# Nanobody variants against quinol monooxygenase YgiN

Target, quinol monooxygenase YgiN from Alcaligenaceae: MYVRCGYFIGRPVEGKKDELDAQLRAMMPLYKGFPGIRWANMLIADQIDEGAPAIYATVQFAFDSKEALEAALANPHRQAVRDQYAKTVLPLFEGSVLHANQHVASMPTE

Starting nanobody, numbered sequentially rather than by an antibody scheme: QVQLQESGGGLVQAGGSLRLSCAASGSINSNYFMGWYRQAPGKQREFVAISYEENNFVAGSVKGRFTISRDNAKNTVYLQMNSLEPEDTAVYYCNVRNPPDFYWGQGTQVTVSA

Modelled complex:
Amino acid sequence: MYVRCGYFIGRPVEGKKDELDAQLRAMMPLYKGFPGIRWANMLIADQIDEGAPAIYATVQFAFDSKEALEAALANPHRQAVRDQYAKTVLPLFEGSVLHANQHVASMPTE
Amino acid sequence: QVQLQESGGGLVQAGGSLRLSCAASGSINSNYFMGWYRQAPGKQREFVAISYEENNFVAGSVKGRFTISRDNAKNTVYLQMNSLEPEDTAVYYCNVRNPPDFYWGQGTQVTVSA
Repeated sequence: MYVRCGYFIGRPVEGKKDELDAQLRAMMPLYKGFPGIRWANMLIADQIDEGAPAIYATVQFAFDSKEALEAALANPHRQAVRDQYAKTVLPLFEGSVLHANQHVASMPTE
Repeated sequence: QVQLQESGGGLVQAGGSLRLSCAASGSINSNYFMGWYRQAPGKQREFVAISYEENNFVAGSVKGRFTISRDNAKNTVYLQMNSLEPEDTAVYYCNVRNPPDFYWGQGTQVTVSA
């Protein structure tokens, strides 16, 4: 299994936290719509340790392999995801998204 | 480090046009997002427009009047503002999202007289 994470580094536009959180949740059908995706997950930060980066939220995209992820990112669906993100999330978010692609080192016990 | 320089603000009568420019200097990857926000006196800063790759999006309140464009060779984004109204009076801020970073410009004043 191969997981891409997007780390939302920043903060909501003042007064827009509830709207931002709603739009982040509304992204989930598009994230789950990637061809070959196994699952997608969204985490919104509650508390961040002193000195840590300003991680507001994390999105996770799981695929069977690196090749499956690469095929999904080459699909036109990626542009649909980027378009909704730019139109609905970025207006409400003072920040940017840092990505990391990762191998799963240990699977959770079922 | 990225530095942003806005220009093109000023005084214009209602119905007039202005073109704002924002030039970015420093190291920027080709996938960065550039955009415009504005803040009127006593108001919260609000989104105006964003450019990303070959796509553009403007806020509903300015749709049909404002157009964003960019020149990637110059790392410059433009905001063409037509049919200006007194309600468009604000300080206009450029921003750049060059992951993991987010940068504000210093702002340029736009004043629309009745």

All structures and binding changes reported here were predicted computationally, not measured.

Variant 1. The replacement E53R was made in the template (the best design so far, initially the starting nanobody). E53, in CDR2, formed a salt bridge with target R82. According to the prediction, E53R made the binder far worse at holding the target. No reliable pose emerged, possibly because the charge reversal turned attraction to R82 into repulsion.

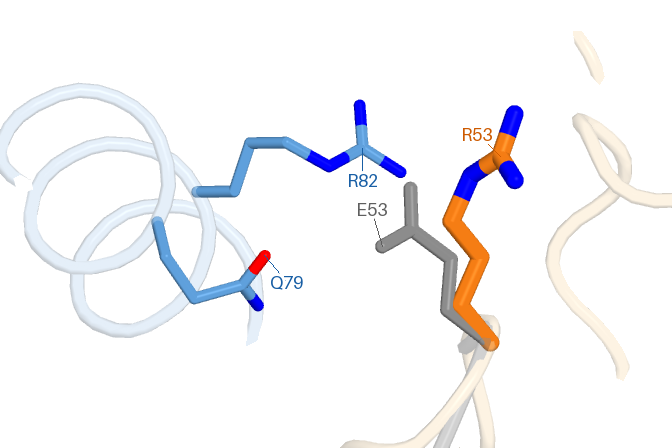
E53R laid onto the template's pose near target Q79 and R82, with the old side chain gray, the new one orange and target residues blue. Only one of the repeated predictions is pictured each time, with dashes for its possible hydrogen bonds; some don't hold up in repeat predictions, and the text doesn't count them.

Variant 2. P99Q/F102Y changed two CDR3 residues lying along a target strand, P99 against S96 and V97, and F102 against E94 and G95. With these replacements, predicted affinity decreased sharply. The binder could not be placed with confidence, and the effects of the two replacements could not be separated.

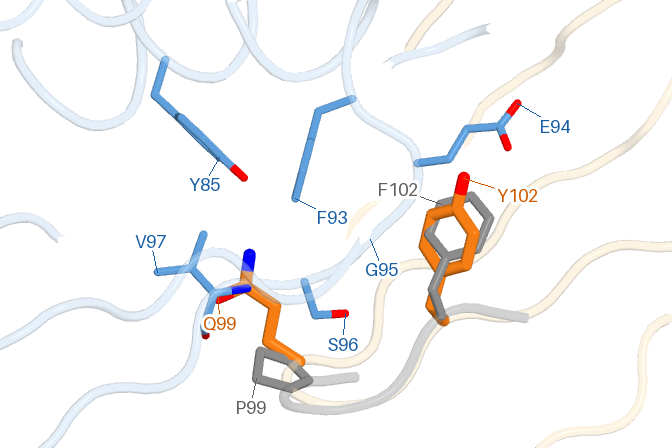
P99Q/F102Y beside target Y85 and F93 to V97.

Variant 3. F57N replaced a CDR2 ring that rested on target K87. In silico, affinity declined steeply relative to the template. The binding mode was uncertain. A small, polar asparagine probably could not cover the hydrocarbon stem of the lysine as a ring could.

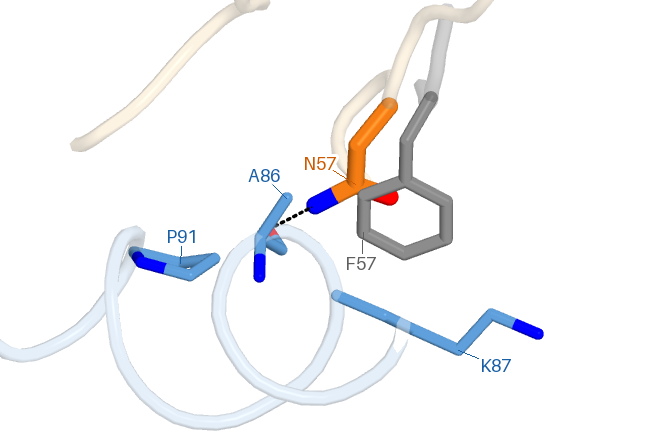
F57N near target A86, K87 and P91.

Variant 4. F33L/Y52F/R97G/F102L spanned all three CDRs. F33 contacted target R82, Y85 and L90, while Y52 lay against D83 and A86 and hydrogen-bonded to D83. R97 leaned on L90 and bonded to the target backbone at L90, F93 and G95, and F102 covered E94 and G95. The variant was predicted to be strongly affinity-lowering. It had no dependable pose. Removing the Y52 hydroxyl and the R97 side chain eliminated hydrogen-bonding groups, a plausible cost, although no replacement was isolated.

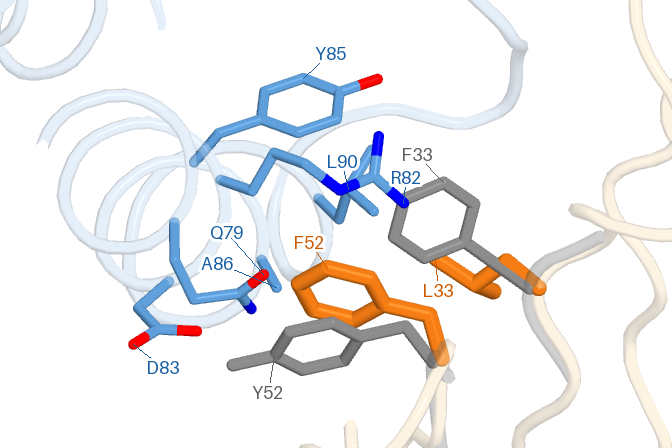
Y52F and F33L laid onto the template's pose, near target R82, D83, Y85 and L90.

Variant 5. P99A/P100D/D101K/F102E rewrote much of CDR3. P99 and F102 lay along target E94 to V97, and the backbones of P100 and D101 hydrogen-bonded to S96. Compared with the template, modelled binding was judged far worse. No clear complex resulted. Losing both prolines may have loosened the loop, and E102 may have been repelled by target E94.

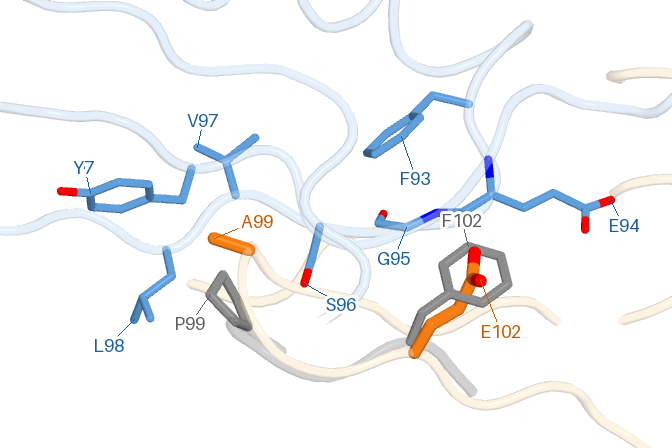
P99A and F102E laid onto the template's pose, along target F93 to L98.

Variant 6. I50L/Y52N altered CDR2 where it met the target's helical surface, I50 at L90 and Y52 at D83 and A86. According to the prediction, the pair greatly weakened the binder's hold. The pose was unresolved. Asparagine probably lacked tyrosine's reach toward D83, though leucine's different branching may also have mattered.

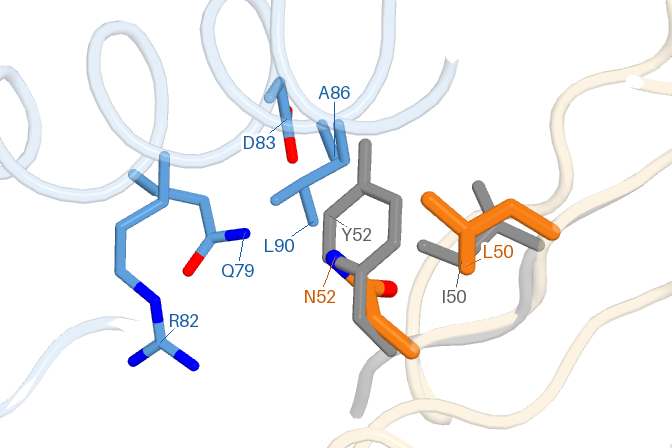
I50L/Y52N near target D83, A86 and L90.

Variant 7. P100V replaced a CDR3 proline whose backbone hydrogen-bonded to target S96. With this replacement, expected affinity fell substantially. The binder found no convincing position. Valine could have made the same backbone bond, so proline's contribution may have been to shape the loop.

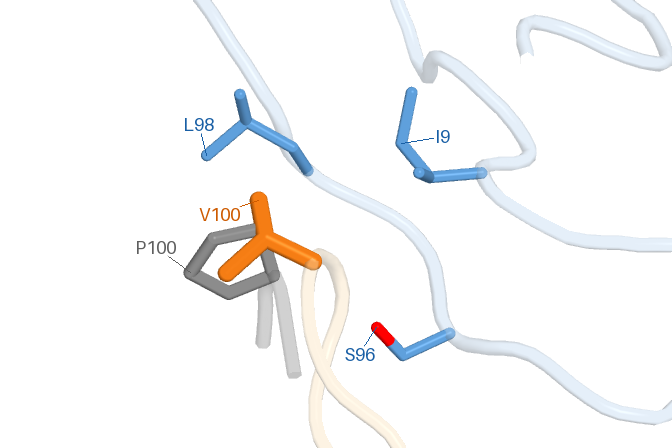
P100V laid onto the template's pose, near target I9, S96 and L98.

Variant 8. F102T removed the ring lying over target E94 and G95. In silico, affinity dropped far below that of the template. No trustworthy pose was obtained. Glycine leaves the strand's backbone exposed to a flat partner, and threonine was probably too small to cover it.

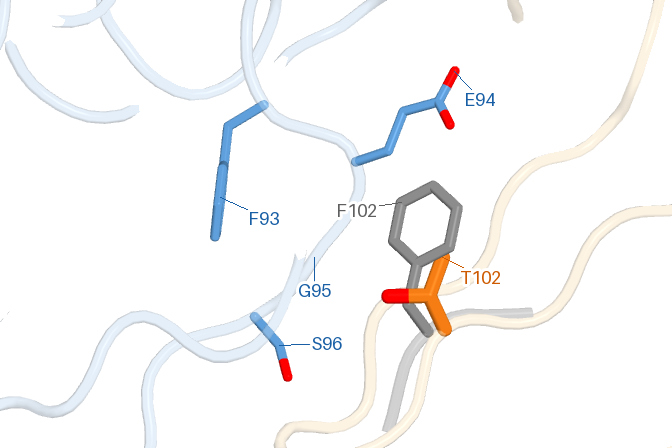
F102T laid onto the template's pose, beside target F93 to S96.

Variant 9. N55Q/F57Y/D101S/F102E combined CDR2 and CDR3 replacements. N55 only grazed target Q79 and D83, F57 rested on K87, the D101 backbone bonded to S96, and F102 covered E94 and G95. The prediction classed the variant as severely affinity-lowering. Its placement was uncertain. As in variant 5, an acid replaced the ring beside target E94, a possible but unisolated cause.

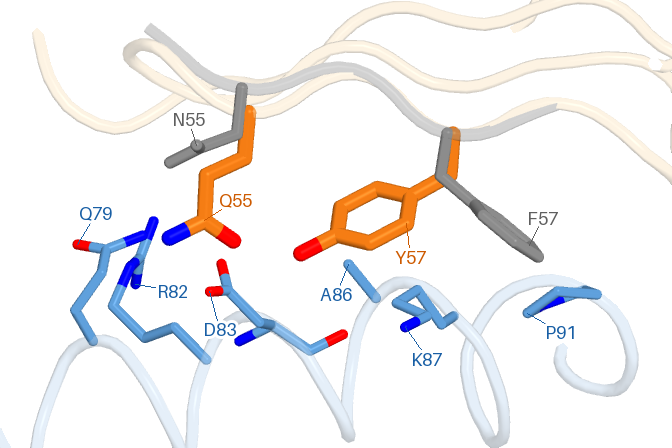
F57Y and N55Q laid onto the template's pose, near target Q79, D83 and K87.

Variant 10. F102L, on its own, exchanged the ring over target E94 and G95 for an aliphatic side chain. Computed binding was judged worse than the template's. The pose again remained unsettled, but the loss was smaller than with threonine. This suggested that hydrophobic bulk partly substituted for a flat ring.

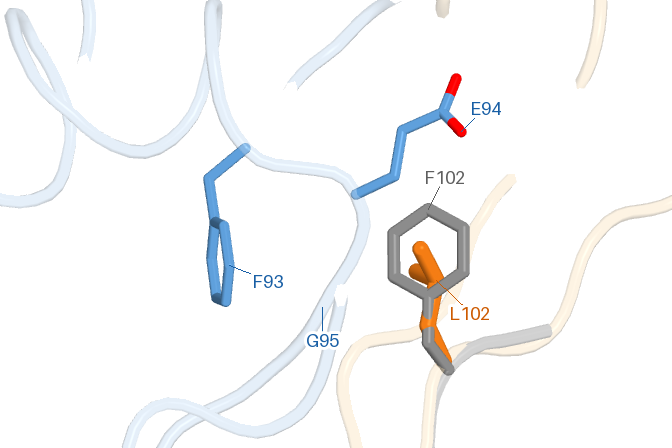
F102L beside target F93, E94 and G95.

Variant 11. P99L replaced the proline that contacted target S96 and V97. According to the prediction, it left the binder much less able to hold the target. No well-defined complex was found. Leucine, like glutamine in variant 2, may have been too large for a site so close to the strand.

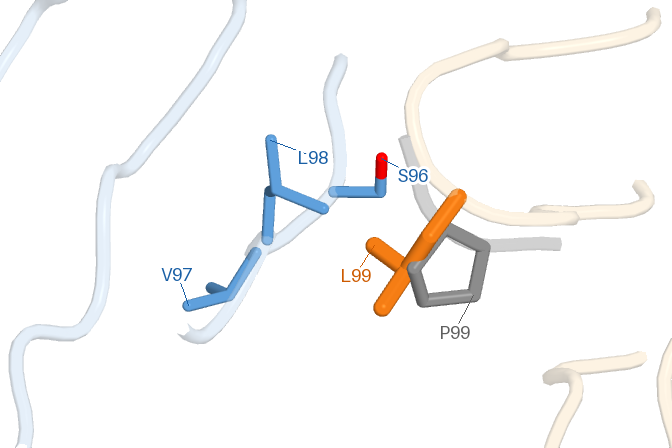
P99L laid onto the template's pose, beside target S96, V97 and L98.

Variant 12. E54G removed a CDR2 side chain that had no consistent contact with the target. With this replacement, predicted affinity increased, and the variant became the template. G54 made no consistent contact either, so direct interactions did not explain the gain. Glycine may have eased the CDR2 turn.

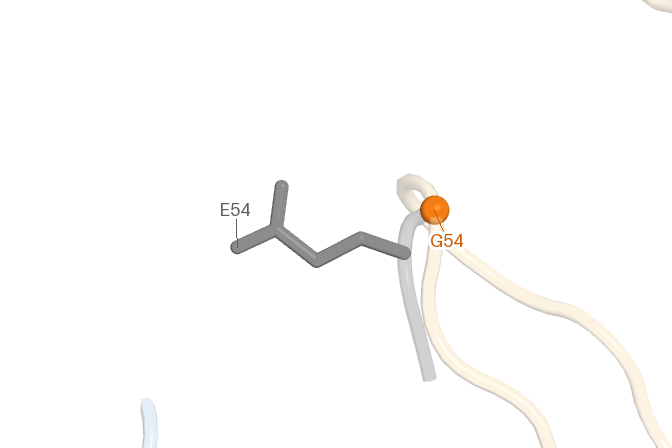
E54G, with no target residue close enough to be drawn.

Variant 13. F57Y/P99G added a hydroxyl to the ring on target K87 and removed the proline contacting S96 and V97. In silico, affinity declined greatly relative to the new template. The binder could not be positioned reliably, and either replacement could have been responsible.

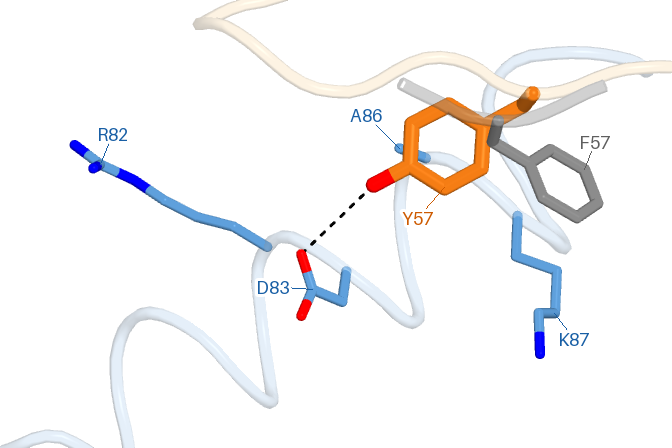
F57Y near target R82, D83, A86 and K87.

Variant 14. F57Y was tested alone at the contact with target K87. It was predicted to be strongly affinity-lowering. No credible pose resulted, and the template's contacts did not explain so large a cost for one hydroxyl. F57Y was thus sufficient for a large loss in this background, leaving the effect of P99G unknown.

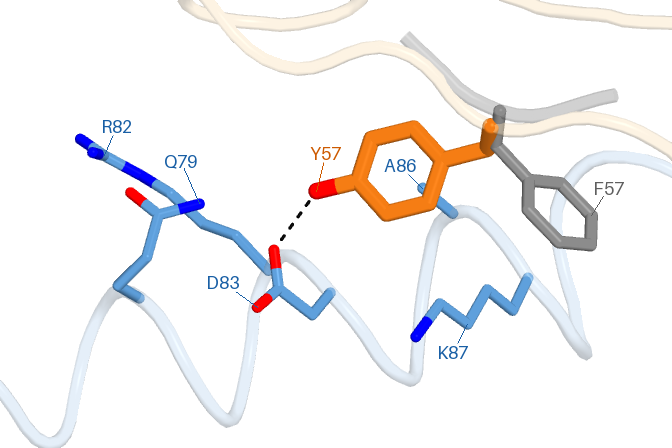
F57Y near target Q79, R82, D83, A86 and K87.

Variant 15. F33Y/N55G changed CDR1 and CDR2. In the current template, F33 contacted target L90 and N55 hydrogen-bonded to D83. Modelled binding was judged better, and both replacements were carried forward. Y33 reached Y85 as well as L90, whereas G55 gave up the D83 bond and only brushed Q79. Binder Y52 gained contact with target R82, and binder P99 with target L98. Broader packing may have outweighed the lost bond, but neither replacement could be credited alone.

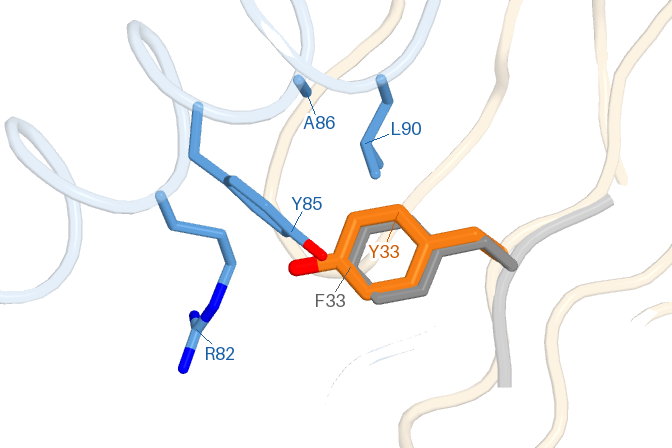
F33Y beside target R82, Y85, A86 and L90.

Variant 16. Y52Q replaced the ring that now lay against target R82, D83 and A86 and hydrogen-bonded to D83. According to the prediction, the binder's hold became far weaker. Its pose was indeterminate. Glutamine can form hydrogen bonds, but probably could not reproduce tyrosine's broad contact with the helix.

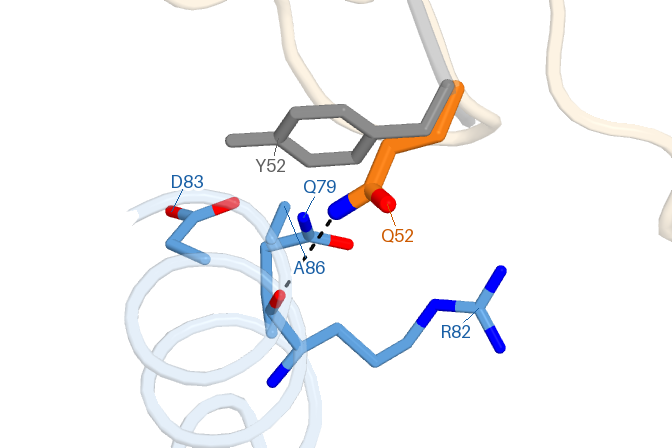
Y52Q near target Q79, R82, D83 and A86.

Variant 17. F57Y/P100A changed the ring on target K87 and the proline whose backbone bonded to S96. With this pair, expected affinity decreased. Y57 kept the K87 contact, and A100 kept the S96 bond while also touching target L98. The backbone of binder N98 gained a bond to S96, but P99 lost contact with S96 and V97. The loop appeared to have shifted, although F57Y could also have accounted for the decline.

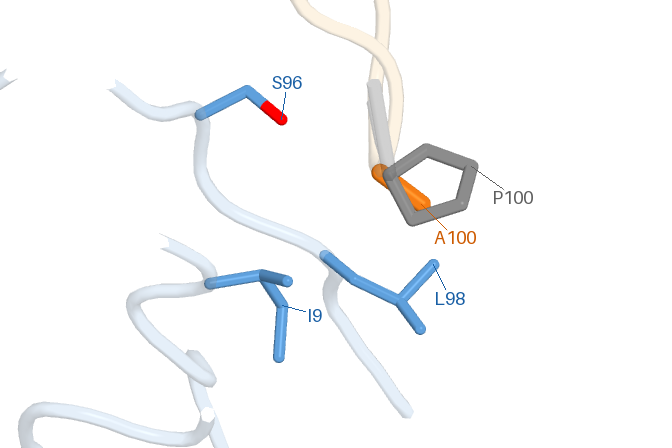
P100A near target I9, S96 and L98.

Variant 18. F57Y/N98Y/P99G/F102Y joined the replacement at target K87 with three in CDR3. N98 had only skimmed target S96, P99 contacted S96 to L98, and F102 covered E94 and G95. In silico, affinity improved over the template, and all four replacements were kept. Y57 and Y102 preserved the contacts of the rings they replaced. The backbones of Y98 and G99 hydrogen-bonded to S96, and G99 also paired with the V97 backbone. Binder Y37 and R97 lost their bonds to the L90 backbone, and P100 its bond to S96. Unlike proline, glycine has a backbone NH, and it may have allowed closer pairing with the strand. F57Y, P99G and F102Y had each appeared in poorer variants, so the gain probably depended on the combination or its background.

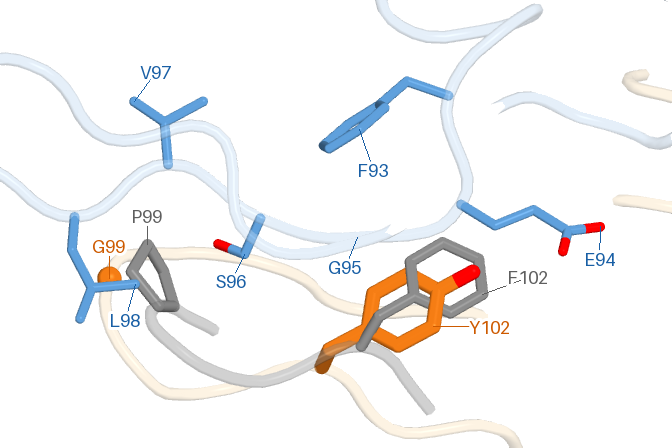
P99G and F102Y along target F93 to L98.

Variant 19. I50L/R97N changed two residues that pressed on target L90, with R97 also bonding to the backbone of F93 and G95. The variant was predicted to be markedly affinity-lowering. The binder adopted a different pose, with L50 against target A22 and Q23, and N97 touching K87 and hydrogen-bonding to Q84. Asparagine was probably too short to keep arginine's backbone bonds, although I50L may have contributed.

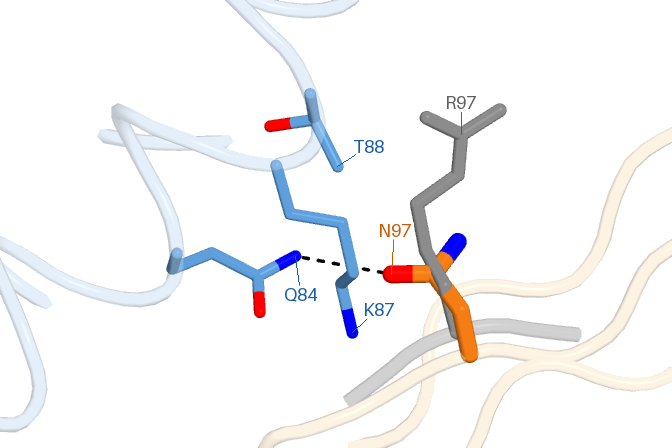
R97N near target Q84, K87 and T88, with the template laid onto the new pose.

Variant 18 was the best design overall, carrying F33Y/E54G/N55G/F57Y/N98Y/P99G/F102Y. Its interface was modelled with confidence, and its predicted binding was far better than that of the starting nanobody.

Final sequence: QVQLQESGGGLVQAGGSLRLSCAASGSINSNYYMGWYRQAPGKQREFVAISYEGGNYVAGSVKGRFTISRDNAKNTVYLQMNSLEPEDTAVYYCNVRYGPDYYWGQGTQVTVSA

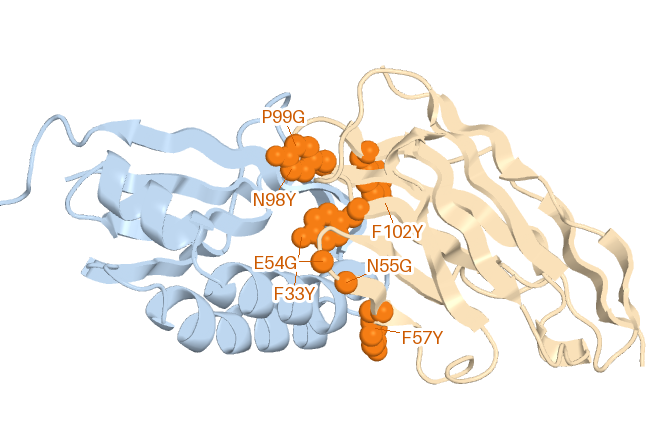
The final complex, with the target pale blue, the binder pale orange and side chains differing from the start as orange spheres.

The predictions favored a binder that gripped both the target's helical surface and the adjoining strand. On the helical side, they favored aromatic rings at binder position 33 against Y85 and L90, at 52 against R82, D83 and A86, and at 57 against K87, with tyrosine at 52 also bonding to D83. Binder I50 and F47 supplied hydrophobic contact with L90 and P91, E53 lay against R82, and Q44 bonded to the E14 backbone. Glycines at 54 and 55 accompanied predicted gains with little direct contact.

Along the strand, the predictions favored the long R97 side chain reaching the backbone of target F93 and G95, a ring at binder position 102 over E94 and G95, and backbone hydrogen bonds from positions 98 and 99 to the S96–V97 segment. They disfavored a positive charge facing R82, non-aromatic residues at 52, 57 or 102, and bulk at 99. Variants that shortened R97 or replaced I50 or P100 also fared worse, though only P100 was changed alone. Even conservative replacements depended on context, since F57Y was predicted to be damaging by itself yet formed part of the best design.